# Antibody mutations at the surface of a bacterial thioesterase domain protein

Target, a bacterial thioesterase domain-containing protein: MTKLGWQPNHSFIVRMKTWFDQTDGLGILHHSHYVLLMERAQKTFFVEVMGKDTLDPAIAPDVYVVVRDLQLHYHSPIRPECEVDVILKVKKVRAAGLTVDFEFRSTDHSVLYARGSRTVCRLEGTSHQPCPWTEEFREKHEKLIG

Starting antibody Fv: VH: DVQLQESGPSLVKPSQTLSLTCSVTGDSDTSFPLSWIRKFPGNRLEYMGYVDTIGNTFYNPSLKSRISITRDTSKNQYYLDLNSVTTEDTATYYCANYPLKYWGQGTLVTVSA VL: DIVLTQSPATLSVTPGNSVSLSCRASQSIRYDLHWYQQKSHESPRLLIKYADDLVSGIPSRFRGRGRGTRFRLSINSVETEDFGMYFCQQSKTENFTFGGGTKLEIK

Predicted starting complex, target first:
């Protein structure tokens, strides 16, 4: 994957290669694979914003999350093998939740493949209950709403 | 990391077109929008505009009729054209990435008869 | 256009003392305010992004704060290398604008 990085209006782009083994029986990117692309792109985004690349909650407590909501709207099929630009924009920061909007586009952005959103909720590691983001996480992500 | 360098003429006559090139070098896993900024005598900075990673542009409204920012992705070069210059366009011209973290060294362009 | 007004225009300080520079926006720009340093014969250097996010490699004696229309850049224990021009810049709109600058000079 290639980090294209920050764009005007607070969007962030990650360019990803799609592969033939990710297709359905019609040779079109399987609808479930978009979710994996969203997750990978959002992890790249998290590392960029927070400066920490770890899954250890003792080091980066805000990494212990679950997906609360996921929406995808498909407009045009992706036909692997090709590159896709995954465009992220922070939509909303709640006390324990983060919603990110996504677009999937061709590399010249002339084709819109899909739009969606992904909402995650931070959990406390022992109780597994929702708990507020650290102040650092909340402040850094709230600045990116636009 | 990433290095930007402006090049072009240091002297342009009034009414002519000022043309500058920004060359981008260095290994990076990041591609970025490219901006032009100028610094007038007296330390006033003016944002001129950008071209983004897909070729869309924004131009400062004060320059919109005179400015063109383009790119050649095969050469990793970006171009500024400013038409119909006057002595008020004398400035040091910089290229920079978004979010204006990497700057070129700047090139002084004097507009004089 | 969003006008950024920096004050003071010039600030004289003895090394070791602390200073604070102001930037005021003509309308709310939320957190979309960035700080740059420009020393003589150098290009601008980004110090602080999004009001208070210190850029990697910038000394921790630089601190930003503010939101909306009022922003400050603080330098704890000014060092001789800190003298030069300081600019604020907004990115709330595509038409980025800069403040007029504050010159930090030795007293």
């Amino acid at each position: 994957m290639t980090k294209l990085g920050w764009q005007p209006n607070h969007s962030f782009i990650v360019r990803m290669k799609t592969w033939f083994d990710q297709t359905d029986g019609l040779g079109i990117l399987h609808h479930s694979h978009y979710v994996l692309l969203m997750e990978r792109a959002q992890k790249t985004f998290f590392v960029e914003v927070m400066g920490k690349d770890t899954l250890d909650p003792a080091i980066a407590p805000d990494v212990y999350v679950v997906v609360r909501d996921l929406q995808l709207h498909y407009h045009s099929p992706i036909r692997p093998e090709c590159e896709v630009d995954v465009i992220l924009k922070v939509k909303k920061v709640r006390a324990a939740g983060l919603t990110v909007d996504f677009e999937f586009r061709s590399t010249d952005h002339s084709v819109l493949y899909a739009r969606g959103s992904r909402t995650v909720c931070r959990l406390e590691g022992t109780s597994h209950q929702p708990c507020p983001w650290t102040e650092e996480f909340r402040e850094k992500h709230e600045k990116l709403i636009g | 990391d990433v290095q930007l360098q402006e090049s072009g003429p240091s002297l342009v006559k009034p009414s002519q077109t000022l043309s500058l090139t920004c060359s981008v070098t260095g290994d990076s896993d990041t591609s970025f929008p490219l901006s032009w900024i100028r610094k007038f005598p007296g330390n006033r900075l003016e944002y001129m505009g950008y071209v983004d990673t897909i070729g869309n542009t924004f131009y400062n409204p004060s320059l919109k009729s005179r400015i063109s920012i383009t790119r050649d992705t095969s050469k990793n070069q970006y171009y500024l054209d400013l038409n119909s210059v006057t002595t008020e366009d004398t400035a040091t011209y910089y290229c920079a990435n978004y979010p204006l973290k990497y700057w070129g060294q700047g090139t002084l362009v004097t507009v004089s008869a | 256009d969003i006008v950024l007004t920096q004050s003071p225009a010039t600030l004289s300080v003895t090394p070791g003392n602390s200073v604070s520079l102001s930037c005021r926006a003509s309308q709310s720009i939320r957190y979309d305010l960035h700080w740059y340093q420009q020393k003589s014969h150098e290009s601008p250097r980004l110090l602080i992004k999004y009001a208070d996010d210190l850029v990697s490699g910038i000394p921790s004696r630089f601190r930003g704060r503010g939101r909306g229309t009022r922003f400050r850049l603080s330098i704890n224990s000014v060092e001789t290398e800190d003298f030069g021009m300081y600019f604020c810049q907004q990115s709330k709109t595509e038409n980025f604008t800069f403040g007029g600058g504050t010159k930090l000079e030795i007293k």

The heavy chain meets target strand residues W6, Q7 and P8 and loop residues D108 and H109. The light chain meets target H10 and the C-terminal helix around K140, K143 and L144. Numbering is sequential along each chain, with no antibody scheme applied.

Every structure and binding outcome here is computed, and none has experimental support. Each step mutates the working design, the best so far, and is compared with it.

## Light CDR2 and the target helix

Step 1 makes light Y50F and D52S, and the predicted call is that binding is up. Light D52 forms a salt bridge with target K143 but sits near the like charge of E139. Serine hydrogen-bonds to K143 without that repulsion. Light F50 keeps the backbone hydrogen bond to K143 and the packing on L144, and now packs on K143 too. Both mutations carry forward.

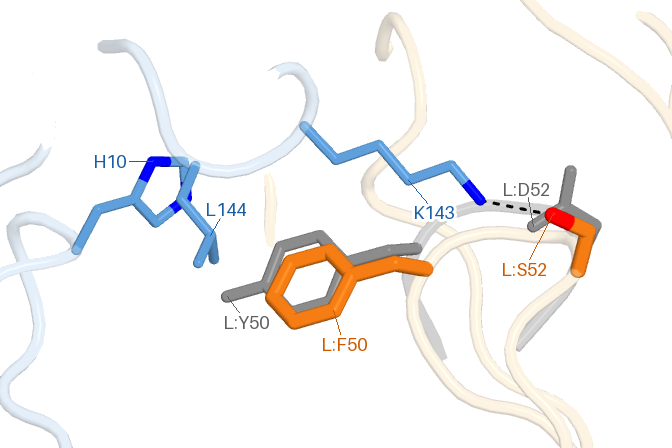
Light Y50F and D52S beside target H10, K143 and L144, with old side chains gray, new ones orange and target residues blue. In every panel, a dashed line is a polar contact in that particular model; a bond that most other predictions lack is treated as absent in the text.

With light F50Y in step 2, the binder appears to hold the modelled target about as tightly. Tyrosine keeps the same helix contacts and also rests on target H10. Since restoring the hydroxyl matters little, D52S probably accounts for the earlier gain. The working design keeps F50.

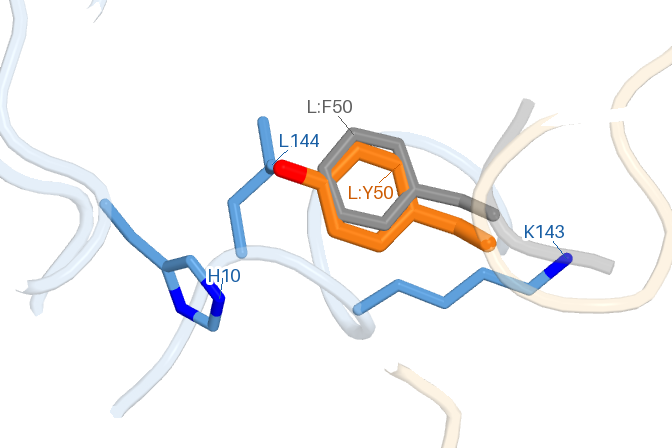
Light F50Y beside target H10, K143 and L144.

## The heavy loops and light position 53

Step 3 pairs heavy Y98K with light D53N, which on this prediction would make binding far weaker. No reliable pose emerges. Heavy Y98 had covered target W6, Q7 and P8, while light D53 lay against K140 and formed a salt bridge with K143. Losing either the ring or the charge could be responsible.

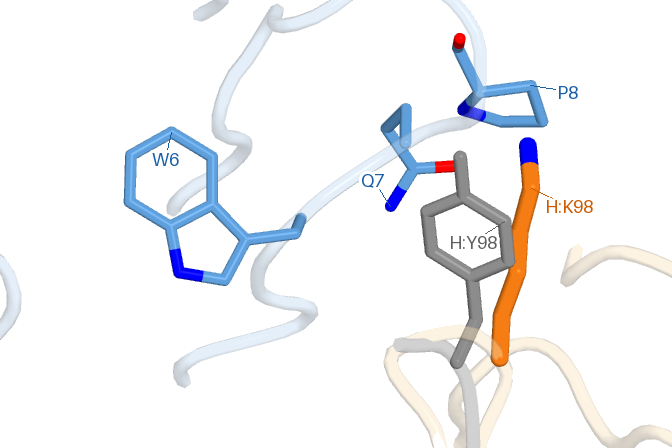
Heavy Y98K laid onto the earlier design's pose, near target W6, Q7 and P8.

With heavy S31F and light D53G in place for step 4, predicted binding falls sharply, and the model cannot place the antibody with confidence. Heavy S31 only grazes target T2, K3 and L4, where a ring may not fit. Glycine removes the light-chain side chain serving K140 and K143. The effects cannot be separated.

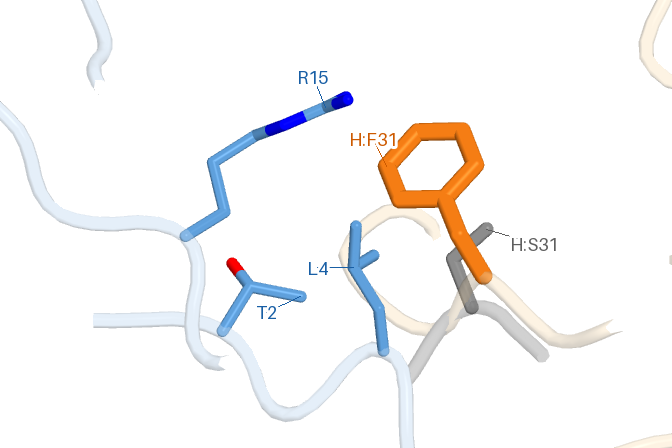
Heavy S31F near target T2, L4 and R15.

Step 5 combines heavy T53I and Y98F with light D32E and D53N; in a word, the prediction is neutral. Heavy F98 still covers target W6, Q7 and P8, and heavy 53 shifts from L4 to H109. Light E32 only brushes H10, while light N53 trades the K143 salt bridge for a hydrogen bond. Its tolerance here points to Y98K as the trouble in step 3. Nothing is kept.

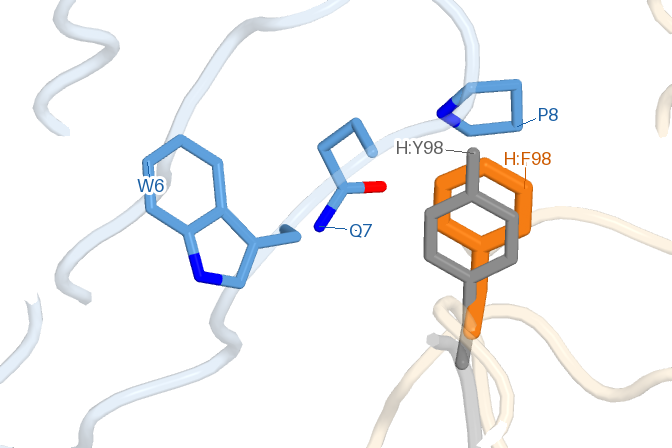
Heavy Y98F against target W6, Q7 and P8.

Step 6 takes heavy T53I alone, and the computed call is that binding is up. Threonine packs on target L4, whereas isoleucine only skims L4 and R15, so the contacts do not explain the gain. The mutation joins the working design.

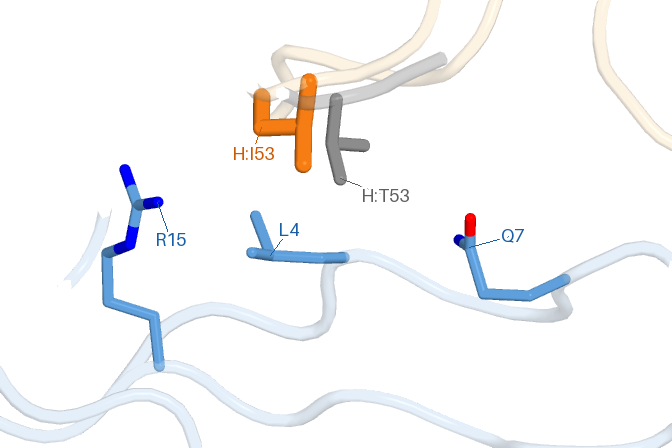
Heavy T53I near target L4, Q7 and R15.

With heavy D29V, S31N, P33V and P99Q in step 7, the binder appears to grip the modelled target more tightly. Heavy N31 now packs on target L4, and Q99 reaches W6, where proline had no steady contact. Heavy V33 keeps the Q7 contact, V29 leaves T2, and light D32 loses a hydrogen bond to H10. Fuller strand coverage may help, though no single mutation can be credited. All four carry forward.

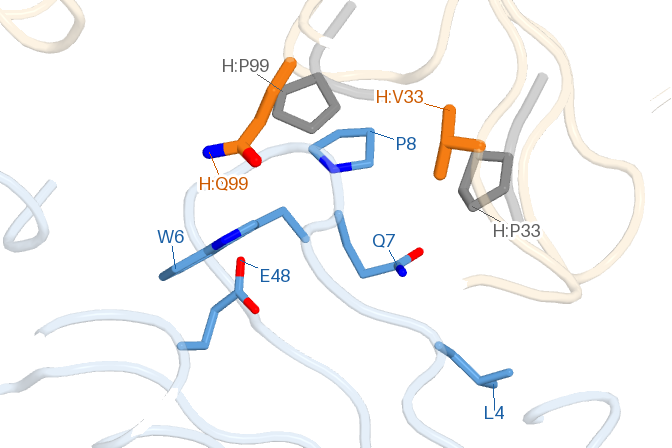
Heavy P33V and P99Q near target L4, W6, Q7 and P8.

## Across the strand and helix contacts

Step 8 makes heavy F32G and V33E with light F50L and S52A, which on this prediction would make binding much weaker. Light L50 keeps its backbone bond but loses the ring's packing on target H10, K143 and L144, and alanine cannot supply serine's hydrogen bond to K143. Heavy G32 leaves L4, E33 only grazes W6 and Q7, and heavy Y50 comes off P8. Both patches seem to loosen.

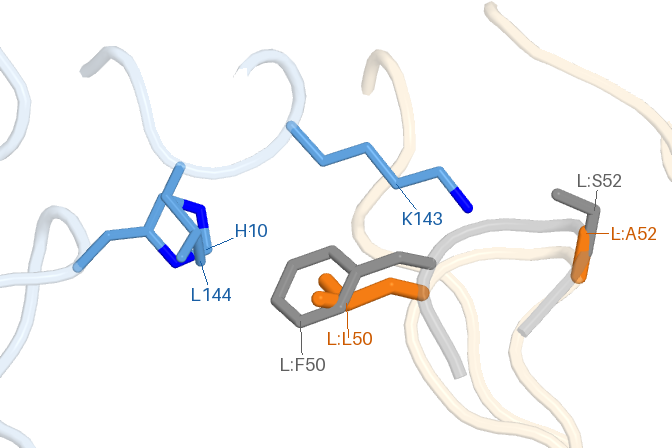
Light F50L and S52A beside target H10, K143 and L144.

With heavy Y98K and light D53Y in place for step 9, predicted binding drops steeply, leaving no trustworthy pose. Lysine again replaces the ring over target Q7 and P8, consistent with that patch preferring an aromatic. Tyrosine also removes the light-chain salt bridge to K143, so blame remains uncertain.

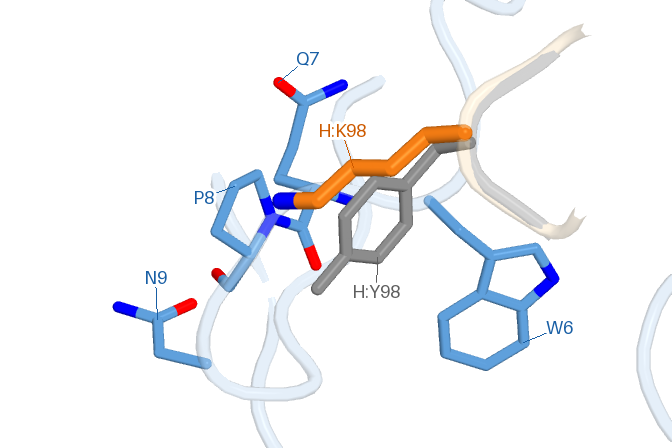
Heavy Y98K laid onto the earlier design's pose, near target W6, Q7, P8 and N9.

Step 10 brings heavy N31Q, F32Y and I53L with light K92L; in a word, the prediction is worse. Heavy Q31 exchanges packing on target L4 for a hydrogen bond to R15. Heavy I53, by now resting on H109, gives way to a leucine on L4. Neither heavy Y32 nor light L92 makes steady contact. The rearranged packing may be the cost.

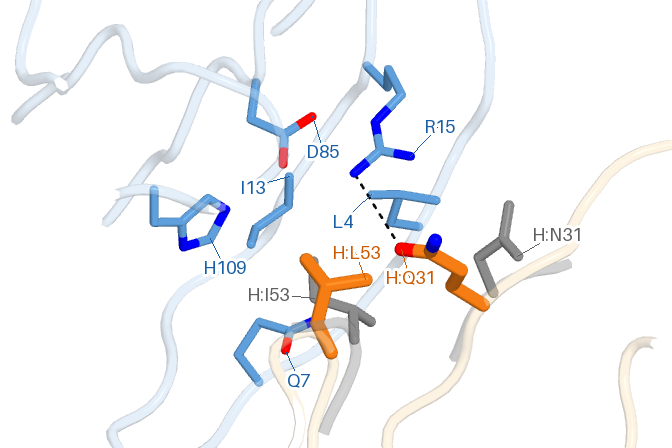
Heavy I53L and N31Q near target L4, R15 and H109.

For step 11, heavy S28G, Y98E and Q99I with light D32L, the computed call is that binding is down. Heavy E98 abandons target Q7 and P8, and G28 loses a faint touch on K3. Heavy I99 spreads over W6, Q7 and P8, and light L32 packs on H10, but these additions apparently cannot replace the ring.

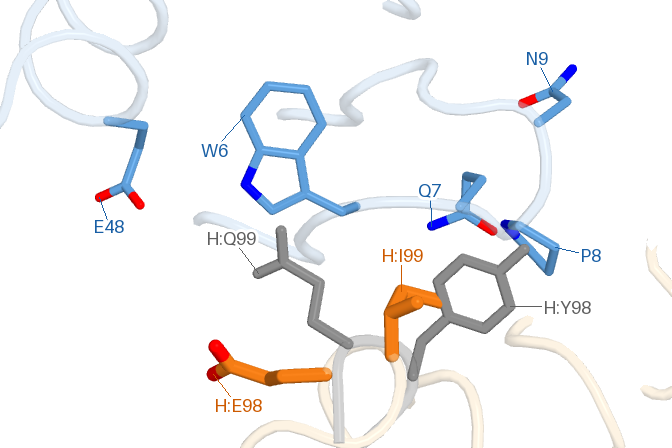
Heavy Q99I and Y98E near target W6, Q7 and P8.

With heavy F32L and light Y31D in step 12, the binder appears to hold the modelled target far less tightly. Heavy F32 had only grazed target L4, but light Y31 packed on K143, and aspartate makes no steady contact. Light F50 and S52 also lose their hydrogen bonds to K143, and F50 leaves L144. The tyrosine may seat this whole patch, a job an opposite charge does not take over.

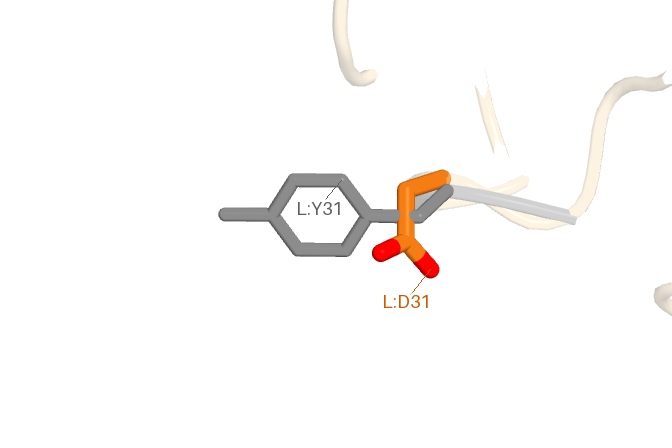
Light Y31D with the old binder laid onto the new pose, and no target residue close enough to draw.

Step 13 makes heavy F32M and N56K with light F50Y and V55E, which on this prediction would make binding stronger. Light Y50 keeps the backbone bond to target K143 and the packing on L144, but no longer packs on H10 or K143. The other three make no steady target contact, so the contacts leave the gain unexplained. All four carry forward.

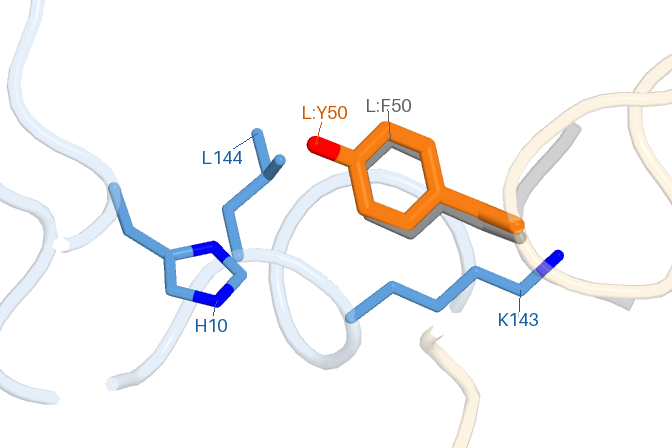
Light F50Y beside target H10, K143 and L144.

## Heavy CDR2 and CDR3

With heavy Y98W in place for step 14, predicted binding falls. Tryptophan adds target W6 to the Q7 and P8 contacts, but heavy I53 loses its packing on Q7. The larger ring may disturb its neighbours, suggesting that size matters here as well as aromatic character.

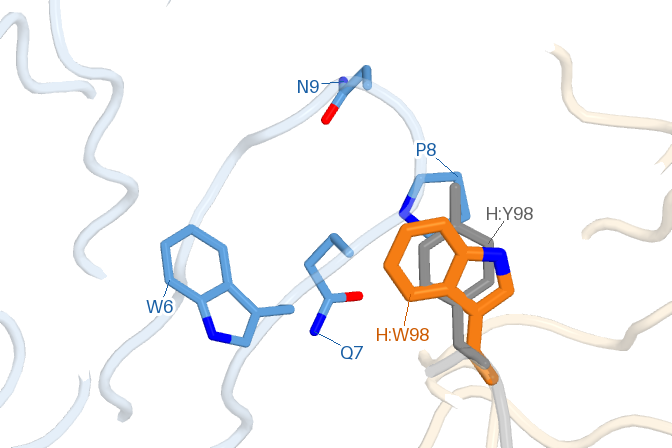
Heavy Y98W near target W6, Q7, P8 and N9.

Step 15 combines heavy N31R, Y50F and I54Y with light S52G; in a word, the prediction is worse, and by a wide margin. Heavy R31 and F50 keep their contacts with target L4 and P8. Heavy Y54 gains I13 and a hydrogen bond to H109 but leaves D108, and heavy I53 comes off H109. Light G52 loses the hydrogen bond to K143. Either bulk at the loop or that missing bond could be costly.

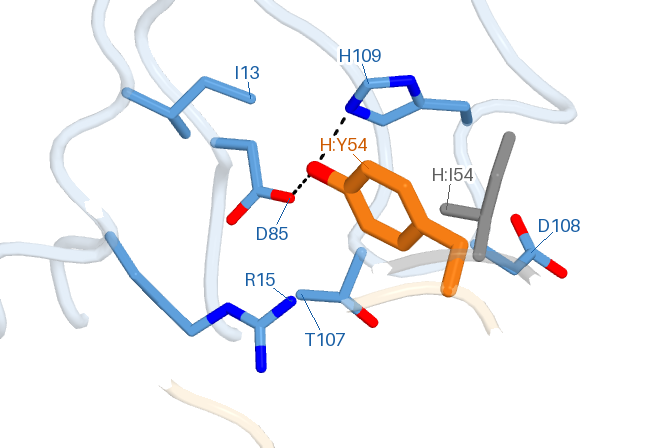
Heavy I54Y near target I13, D108 and H109.

For step 16, heavy I54V and Q99E, the computed call is that binding is about flat. Heavy V54 still packs on target D108 and H109, and E99 on W6, so these similar shapes seem to do the same jobs. Neither is kept.

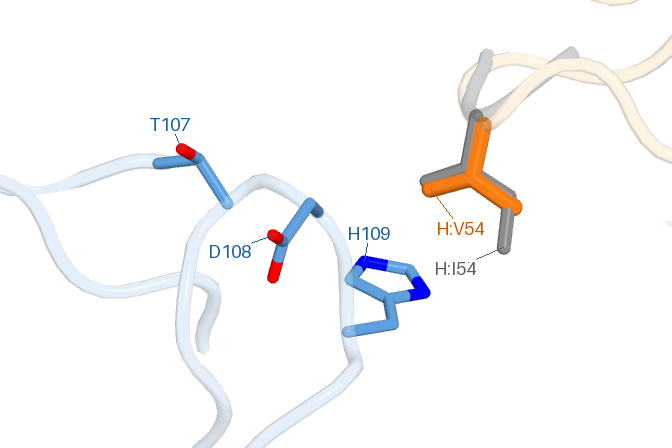
Heavy I54V near target T107, D108 and H109.

## The whole interface

The best design comes from step 13, with a confidently modelled interface and far better predicted binding than the start. It carries heavy D29V, S31N, F32M, P33V, T53I, N56K and P99Q, and light D52S and V55E.

Final design: VH: DVQLQESGPSLVKPSQTLSLTCSVTGDSVTNMVLSWIRKFPGNRLEYMGYVDIIGKTFYNPSLKSRISITRDTSKNQYYLDLNSVTTEDTATYYCANYQLKYWGQGTLVTVSA VL: DIVLTQSPATLSVTPGNSVSLSCRASQSIRYDLHWYQQKSHESPRLLIKYASDLESGIPSRFRGRGRGTRFRLSINSVETEDFGMYFCQQSKTENFTFGGGTKLEIK

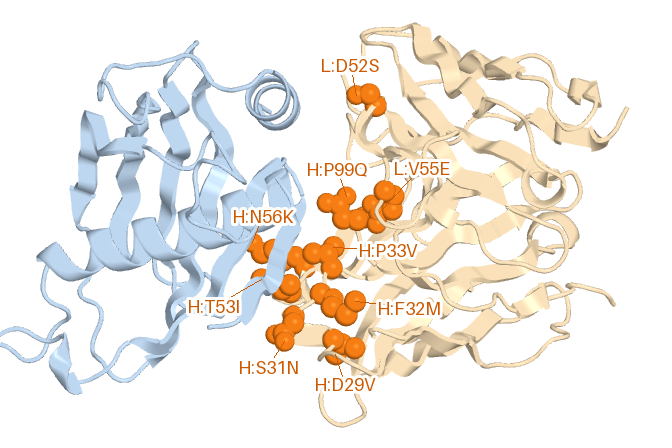
The final complex, target pale blue and binder pale orange, with side chains that differ from the start as orange spheres.

At the target helix, the predictions favor surrounding K143: tyrosine at light 31, tyrosine or phenylalanine at light 50, and a small hydrogen-bonding serine at light 52, where an acid sits near target E139. Light 53 suits aspartate, with asparagine apparently tolerated. Light R30 adds hydrogen bonds to the backbone of target E142 and I145.

Over target Q7 and P8, they favor tyrosine, or probably phenylalanine, at heavy 98, supported by heavy Y50. Heavy N31 covers target L4, and glutamine or glutamate at heavy 99 covers W6. Around target D108 and H109, they favor isoleucine at heavy 53 and isoleucine or valine at heavy 54.

The predictions disfavor tryptophan at heavy 98. On the less certain evidence of combined mutations, they also disfavor a charge there, bulk at heavy 31 or 54, and stripping away the rings and hydrogen bonds around target K143.